# Tuning an antibody against a superoxide response regulator

An arginine stands out on the helical surface of this target, offering both a positive charge and a long carbon stem to lean against. The target is the regulatory protein of the superoxide response regulon from Enterobacterales, and the binder is an antibody Fv. All structures and binding outcomes here are computed, and none comes from an assay.

Target sequence: MAHQEIIATLIQWIDEHIDQPLNIDMVAKKSGYSKWYLQRMFRSVTRQALGEYIRLRRLALAAEALRTTQKPIFDIAMDHGYISQQTFSRVFRREYARTPTDYRQHV

Starting binder: VH: EVQLQQSGAELVKPGASVKLSCTASGFRLRDYVIHWVKQRPEQGLEWIGRILTMAQFARYDPKFQGKATITADTSSNSAYLQVSSLTSEDTAVYYCARSWSQSSRLDYWGQGTSVTVSS VL: DIQMTQTTSSLSASLGDRVTISCRASQDISNKLNWYQQKPDGTVKLLIYYASSLQSGVPSRFSGSGSGTDYSLTISNLEQEDVATYFCQQYKSVVVTFGGGTKLEIK

Co-folded model of the target and the binder:
């Protein structure tokens, strides 16, 4: 199977499970590849580290929910797999330079 | 705001190729999947395929394999559909649409591009 | 591939009516079904996803139901703006297919 197709299939699986706690060990177990080999292959295809993909993908999905829904920030954090709103807000501010509330208002 | 802006109408001759564009604004193309959908005059919607832009991996309905080519350019935030060896059966409106994943929940659609194949 | 059938191609109803549009899959699609509205000007909009979930910004008079192979879109309290063609779409298969459409007109 071509590496692009393997990684595309894996990305589909990640996106379907991004609303749960998800880490590289779980992704490697699902893929059947070693953690090291999988991370290498993922970076080769996407030019992005797998762990960074998962983190930023959750954040992008949450940012979209902030822009397109009226859901409470707590609910958005839970929907996108964050353990707490505090963690979500910290990560979001680091990447978007704004709190989730400010981001929603400045859409 | 989220928008998909498609290129203008095309009048093309049989046997030629056409390349249609779909430019995203309000979101990064890299974060989404772009689908292409064909609608012949007074007909229903027909899925052509999709591209996961992050992996540069396109998947097609077998009916369009070899006929359609889907590509994406993240630097211009644009996706493209090329249709080759045009015939009258290719006269249609072509839509691009996005989904979060390959699950095909197509939450935003472009305005469509009309292609007319005429001798 | 999975064939989607909308046996009613055209439907005429009065303002305020309740309208039900049917869609049948050639095999079980496990609720992996979406509904779209295409206005006469060609504009396409997602209404319902995952058989029964209402898309953000869609009026609550739209609802979806069904399971297995049989699915329905219901429009309660029909309004003039609901004049459109309605398409179902499955994504159980990697090859996406649409129903043939049901054109709704106001008497």
């Amino acid at each position: 199977m071509a590496h692009q197709e393997i990684i595309a299939t894996l990305i589909q699986w990640i996106d379907e499970h991004i609303d749960q706690p998800l880490n590289i060990d779980m992704v490697a177990k699902k893929s059947g590849y070693s953690k090291w080999y999988l991370q290498r292959m993922f970076r080769s295809v996407t030019r992005q580290a797998l762990g960074e993909y998962i983190r930023l993908r959750r954040l992008a999905l949450a940012a979209e929910a902030l822009r397109t829904t009226q859901k409470p920030i707590f609910d958005i954090a839970m929907d996108h797999g964050y353990i707490s709103q505090q963690t979500f807000s910290r990560v979001f501010r680091r990447e978007y330079a704004r709190t989730p509330t400010d981001y929603r208002q400045h859409v | 705001e989220v928008q998909l802006q498609q290129s203008g109408a095309e009048l093309v001759k049989p046997g030629a190729s056409v390349k249609l564009s779909c430019t995203a604004s309000g979101f990064r193309l890299r974060d989404y999947v772009i689908h292409w959908v064909k609608q012949r005059p007074e007909q229903g919607l027909e899925w052509i395929g999709r591209i996961l832009t992050m992996a540069q991996f396109a998947r097609y309905d077998p009916k369009f394999q070899g006929k359609a080519t889907i590509t994406a350019d993240t630097s211009s935030n644009s996706a493209y559909l090329q249709v080759s060896s045009l015939t009258s059966e290719d006269t249609a409106v072509y839509y691009c649409a996005r989904s979060w994943s390959q699950s095909s929940r197509l939450d935003y659609w472009g305005q469509g591009t009309s292609v007319t194949v005429s001798s | 591939d999975i064939q989607m059938t909308q046996t009613t191609s055209s439907l005429s109803a009065s303002l305020g009516d309740r309208v039900t549009i049917s869609c049948r899959a050639s095999q079980d699609i496990s609720n992996k079904l979406n509904w779209y509205q295409q206005k006469p000007d060609g504009t396409v909009k997602l209404l319902i996803y995952y058989a029964s979930s209402l898309q953000s910004g869609v009026p609550s008079r739209f609802s979806g139901s069904g399971s297995g192979t049989d699915y329905s879109l219901t429009i309660s309290n029909l309004e003039q703006e609901d004049v459109a063609t309605y398409f179902c779409q499955q994504y159980k298969s990697v090859v996406v297919t649409f129903g043939g459409g049901t054109k709704l007109e106001i008497k």

Numbering is sequential along each chain. Binder residues carry VH or VL, and untagged residues are the target's. At the start, CDR-H2 rests against the first helix and the Thr46/Tyr53 patch, while CDR-H1 and CDR-H3 meet Arg57 and Glu64. The starting design is the first running best.

## 1. What does VH D31E+A55S+R98Y do?

Computed binding goes down sharply. In the running best, VH Asp31 (CDR-H1) and VH Ala55 (CDR-H2) hydrogen-bond through their backbones to Arg57 and Gln4, and VH Arg98 (CDR-H3) pairs with Glu64. Tyrosine cannot supply that salt bridge, but the mutant has no reliable pose, so the cause stays open.

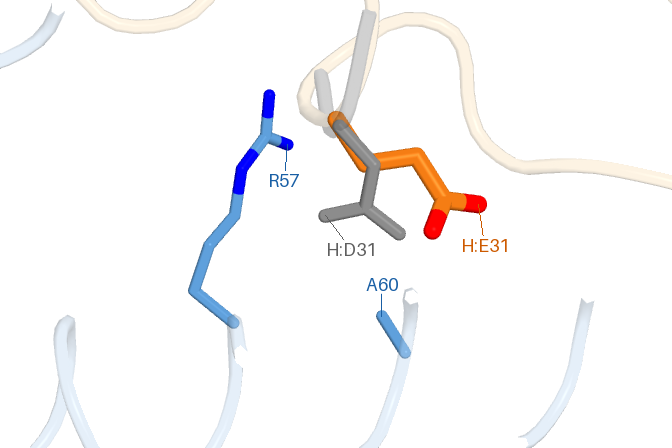
VH D31E overlaid on the earlier pose near Arg57 and Ala60, with the old side chain gray, the new orange and target residues blue. The close-ups each come from a single predicted structure, whose polar contacts are dashed; the text counts only contacts that most of the models share.

## 2. How does VH Q56E+F57R fare?

It sends computed binding far down. In CDR-H2, VH Gln56 bonds through its backbone to Gln4, and VH Phe57 covers Gln4, Glu5 and Ala8. Two charges may suit this snug patch poorly, though the new contacts cannot be modelled with confidence.

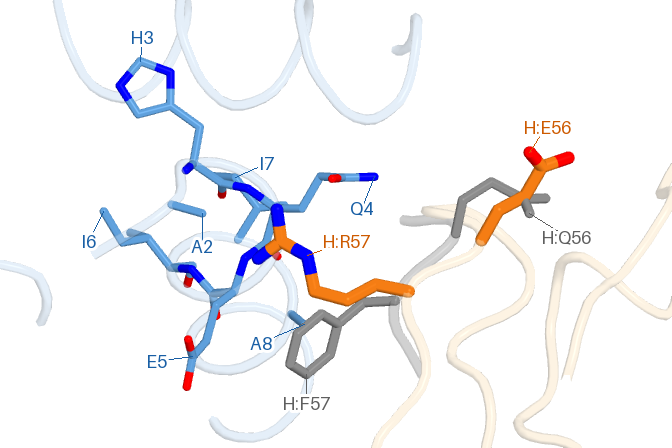
VH Q56E+F57R overlaid on the earlier pose near Gln4, Glu5 and Ala8.

## 3. What follows from VH R30Y+Y32Q+R98I?

Computed binding goes down. In CDR-H1, VH Tyr30 bonds to the backbone of Thr46, which the arginine only grazed. However, VH positions 32 and 98 both let go of Glu64, the VH Asp31 bond to Arg57 disappears, and VH Trp100 loses its packing against Arg57 and Leu61. New links from VH Arg50 to Gln12 and VH Arg105 to Glu64 apparently cannot compensate.

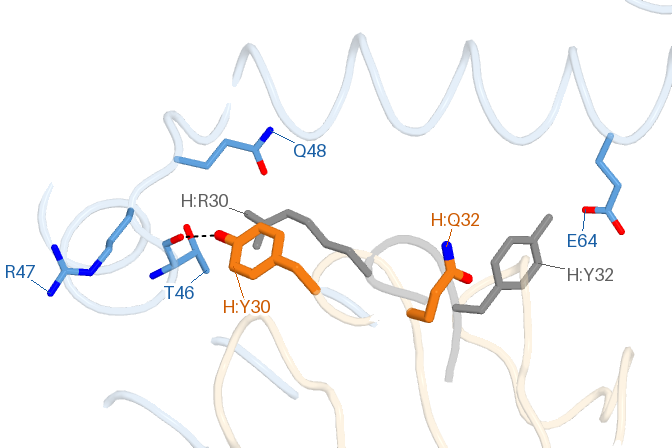
VH R30Y+Y32Q with Thr46, Gln48 and Glu64.

## 4. Where does VH G26L+D31S+Y32D lead?

Computed binding holds about level, and the running best stays. In CDR-H1, VH Leu26 newly reaches Tyr103, and VH Ser31 keeps the backbone bond to Arg57 while touching Leu56. VH position 32 trades its hydrogen bond with Glu64 for a salt bridge with Arg57, and VL Ser56 loses its bond to Thr68. Gains and losses seem to cancel.

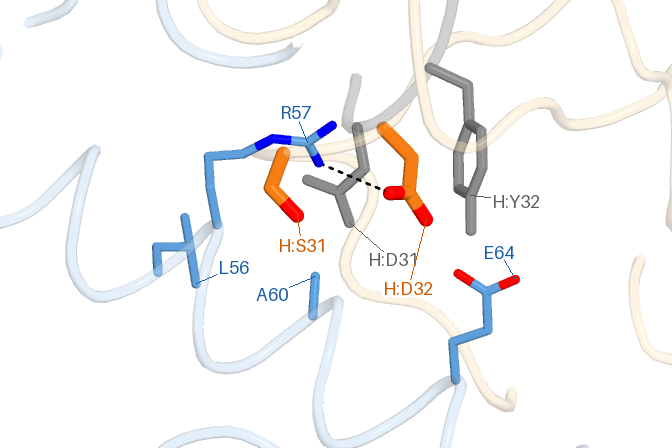
VH D31S+Y32D with Leu56, Arg57 and Glu64.

## 5. What about VH L52P+F57R + VL S56L?

The mutant's computed binding goes down steeply, and its pose is uncertain. The mutations remove the VH Leu52 side chain lying against Ala8 and Ile11, the VH Phe57 ring, and the CDR-L2 hydroxyl that bonds to the Thr68 backbone. Proline may also distort CDR-H2.

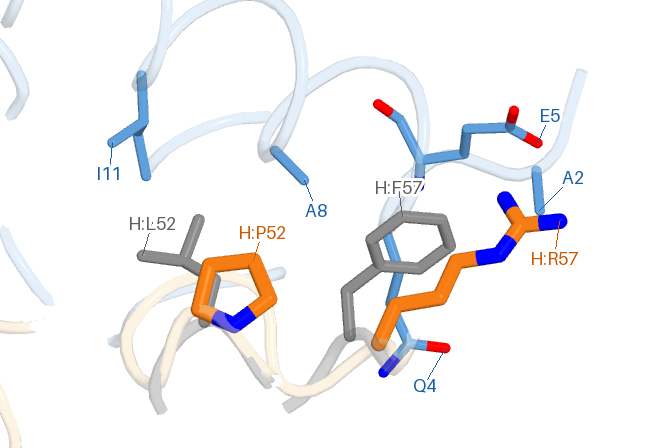
VH L52P+F57R overlaid on the earlier pose near Glu5, Ala8 and Ile11.

## 6. What is the effect of VH G26S+F57R?

Computed binding goes a long way down, with no dependable pose. VH Gly26 has no steady target contact, so suspicion falls on losing the ring over Ala8. All three mutants carrying VH F57R fare badly, although none tests it alone.

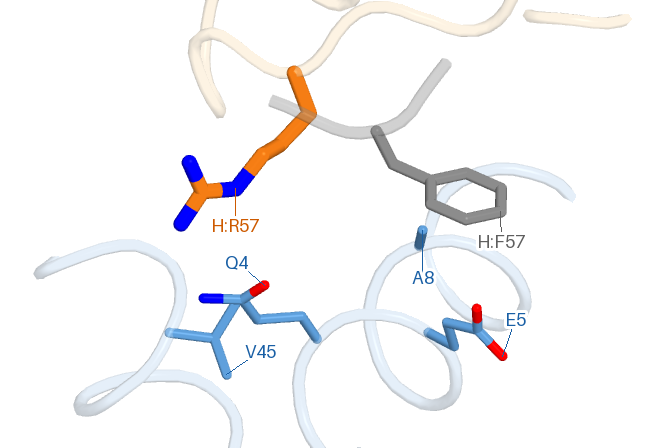
VH F57R with Gln4, Glu5 and Ala8.

## 7. How does VH R30F+F57T + VL S56R compare?

Here computed binding goes down. VH Arg30 only brushes Thr46 and Gln48, whereas VL Ser56 bonds to Thr68 and VH Phe57 covers the first helix. Threonine offers much less surface than that ring, but an unsettled pose leaves this explanation tentative.

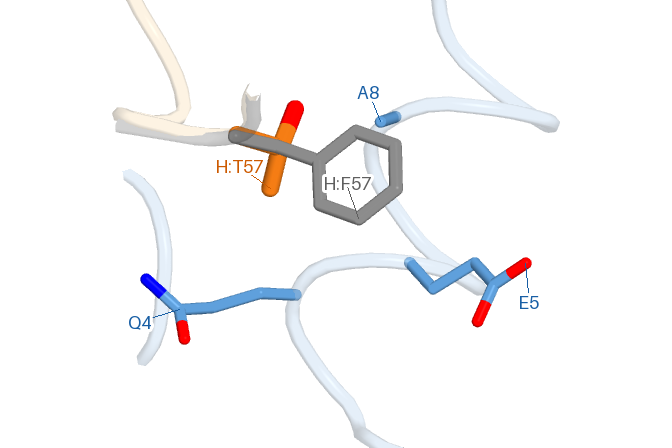
VH F57T overlaid on the earlier pose near Gln4, Glu5 and Ala8.

## 8. What comes of VH L52R+F57Y?

Computed binding goes down heavily, and no trustworthy pose emerges. Tyrosine preserves the ring at VH position 57, while arginine brings a long, charged chain to where leucine meets nonpolar Ala8 and Ile11. That mismatch is plausible, but the added hydroxyl could matter too.

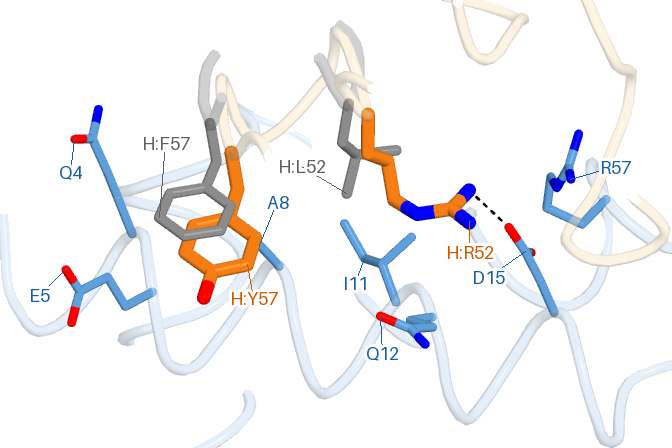
VH L52R+F57Y with Glu5, Ala8, Ile11 and Gln12.

## 9. What happens with VH D31G+Y32W?

Computed binding goes far down. Glycine may loosen the CDR-H1 backbone that bonds to Arg57, and bulkier tryptophan lacks the hydroxyl that tyrosine offers Glu64. That Glu64 bond is also absent from mutant 4, so its loss alone seems insufficient. The pose is too uncertain to say more.

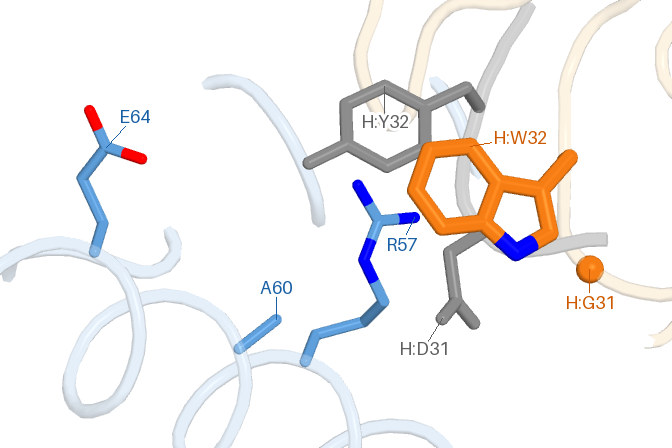
VH D31G+Y32W with Arg57, Ala60 and Glu64.

## 10. What does VH L29I+A55V+Q56N bring?

Computed binding goes up, making this the running best. The pose shifts, and VH position 55 leaves Gln4 and Ala8 to set its valine against Thr46 and Tyr53, a plausible home for a branched nonpolar group. VH Asn56 loses the Gln4 bond, and VH position 29 still has no steady contact. VH Arg28 gains Glu95 and Tyr96, while VH Met54 gives up Thr46 and Gln48. No single mutation can take the credit.

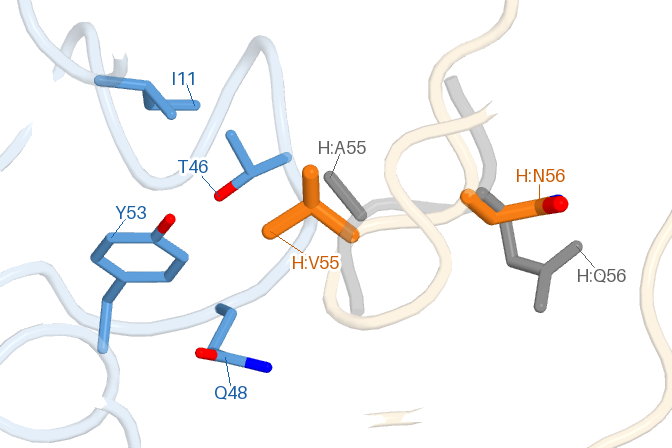
VH A55V+Q56N with Ile11, Thr46 and Tyr53, the old binder overlaid on the new pose.

## 11. How does VH S101K+Q102I+S103R perform?

With these CDR-H3 mutations computed binding goes up, and they carry forward. VH Lys101 keeps the serine's contact with Asp15 and adds a bond to its backbone. VH Ile102 rests against Gln12, replacing hydrogen bonds to Ala8 and Gln12. VH Arg103 forms a salt bridge with Glu16, where serine merely skimmed Gln12.

Positive charge probably suits this acidic stretch. The pose also shifts, taking VH Arg28 off Glu95 and Tyr96 and letting VH Arg30 bond to the Thr46 backbone.

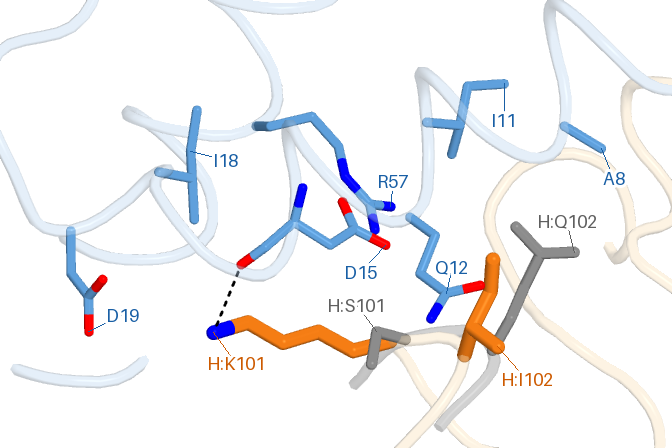
VH S101K+Q102I with Gln12, Asp15 and Asp19.

## 12. What does VH R30T+D31N+M54V change?

Computed binding goes down by a wide margin. VH Asn31 retains the backbone bond to Arg57, but VH Thr30 loses the bond to Thr46. Where VH Met54 spans Thr46, Gln48 and Tyr53, valine touches only Thr46 and may be too short.

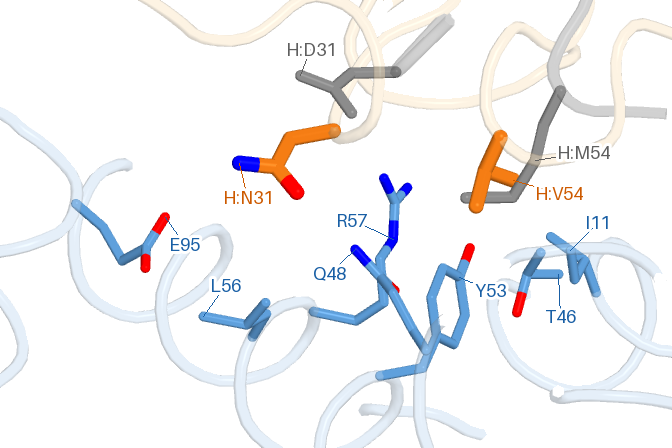
VH D31N+M54V with Thr46, Tyr53 and Arg57.

## 13. Where does VH R50A+L52I+V55P leave things?

Computed binding goes sharply down as the pose moves. VH Ala50 drops a faint touch on Gln12, and VH Ile52 holds Ile11 but loses Ala8. In the running best, VH Val55 bonds to Gln4 and touches Ala8 and Val45. Proline instead meets Thr46, Gln48 and Tyr53, while VH Met54 loses Thr46 and Tyr53. A stiffer CDR-H2 may seat less well.

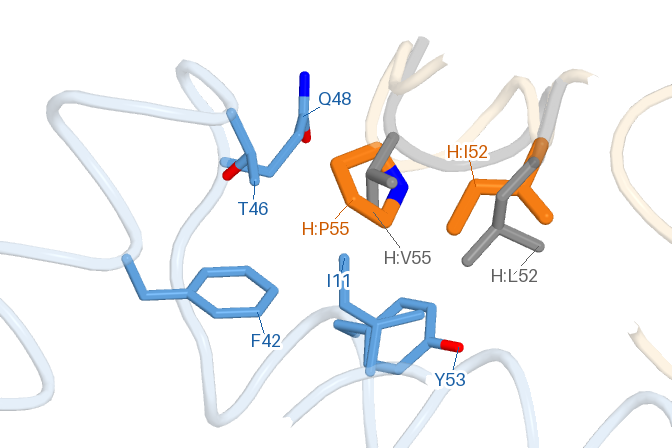
VH L52I+V55P with Ile11, Thr46 and Tyr53, the old binder overlaid on the new pose.

## 14. What results from VH M54L+V55L+I102V?

Computed binding goes down greatly. VH Leu54 keeps Thr46 and Tyr53 but loses Gln48, and VH Val102 stays against Gln12. VH Leu55 retains the Gln4 bond and spreads across Ile7, Ala8, Ile11 and Thr46, leaving Val45. VH Arg30 loses its Thr46 bond. The leucines might crowd the loop, but the contacts do not readily explain so large a drop.

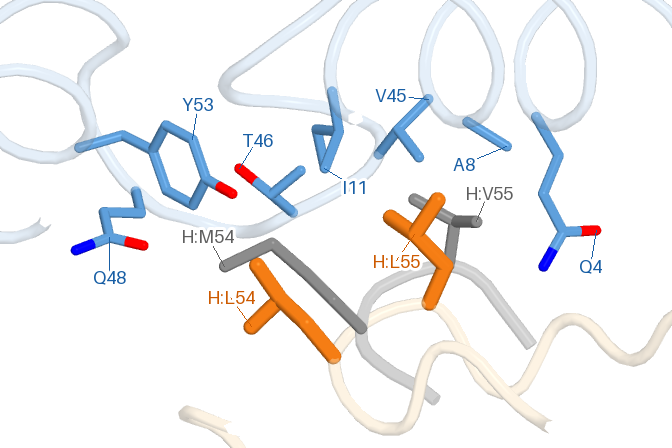
VH M54L+V55L with Ala8, Ile11, Thr46 and Tyr53.

## 15. What does VH M54I+I102V produce?

Computed binding goes up, and the mutant becomes the running best. VH Ile54 keeps Thr46 and Tyr53 while releasing Gln48. VH Val102 still meets Gln12 and adds a backbone bond to Asp15, VH Lys101 gains a salt bridge with Asp19, and VH Arg103 settles against Gln12. Mutant 14 shares VH I102V, so the contrast points to side-chain shape at VH positions 54 and 55.

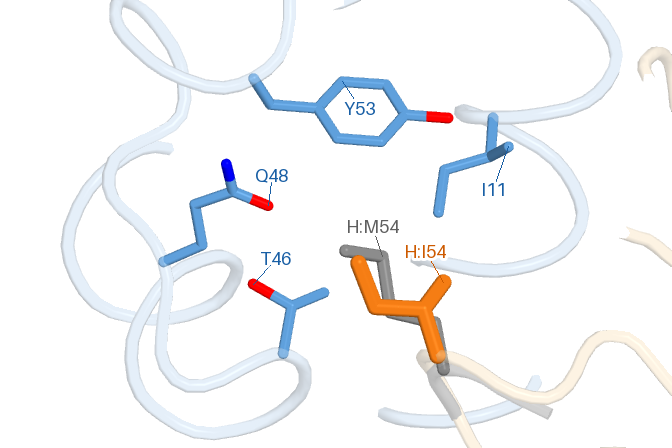
VH M54I with Ile11, Thr46, Gln48 and Tyr53.

## What does this target want?

The best design overall is mutant 15, which carries VH L29I+M54I+A55V+Q56N+S101K+Q102V+S103R. Its computed binding is far above the start's, and its predicted interface is confident.

Final binder: VH: EVQLQQSGAELVKPGASVKLSCTASGFRIRDYVIHWVKQRPEQGLEWIGRILTIVNFARYDPKFQGKATITADTSSNSAYLQVSSLTSEDTAVYYCARSWKVRSRLDYWGQGTSVTVSS VL: DIQMTQTTSSLSASLGDRVTISCRASQDISNKLNWYQQKPDGTVKLLIYYASSLQSGVPSRFSGSGSGTDYSLTISNLEQEDVATYFCQQYKSVVVTFGGGTKLEIK

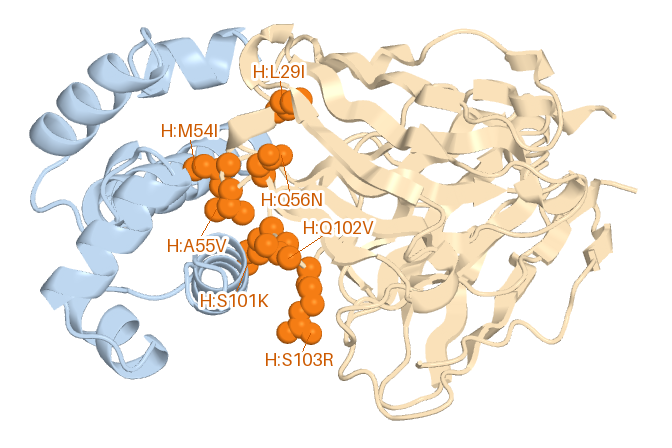
The whole final complex, target pale blue and binder pale orange, with side chains that differ from the start as orange spheres.

The predictions favor a closely fitted, nonpolar CDR-H2: VH Leu52 against Ala8 and Ile11, VH Ile54 against Thr46 and Tyr53, VH Val55 against Ile7, Ala8 and Val45, and VH Phe57 over Glu5 and Ala8. In CDR-H3 they favor positive side chains, with VH Lys101, VH Arg103 and VH Arg105 facing Asp19, Glu16 and Glu64, and a compact VH Val102 beside Gln12.

Arg57 takes backbone bonds from VH Asp31 and VH Trp100. That tryptophan, never mutated here, also lies against Arg57, Ile18, Ala60 and Leu61.

The predictions argue against replacing VH Phe57 or VH Leu52, putting proline in CDR-H2, shrinking VH position 54 to valine, or pairing leucines at VH positions 54 and 55. Since every mutant combines mutations, each of these preferences is an inference.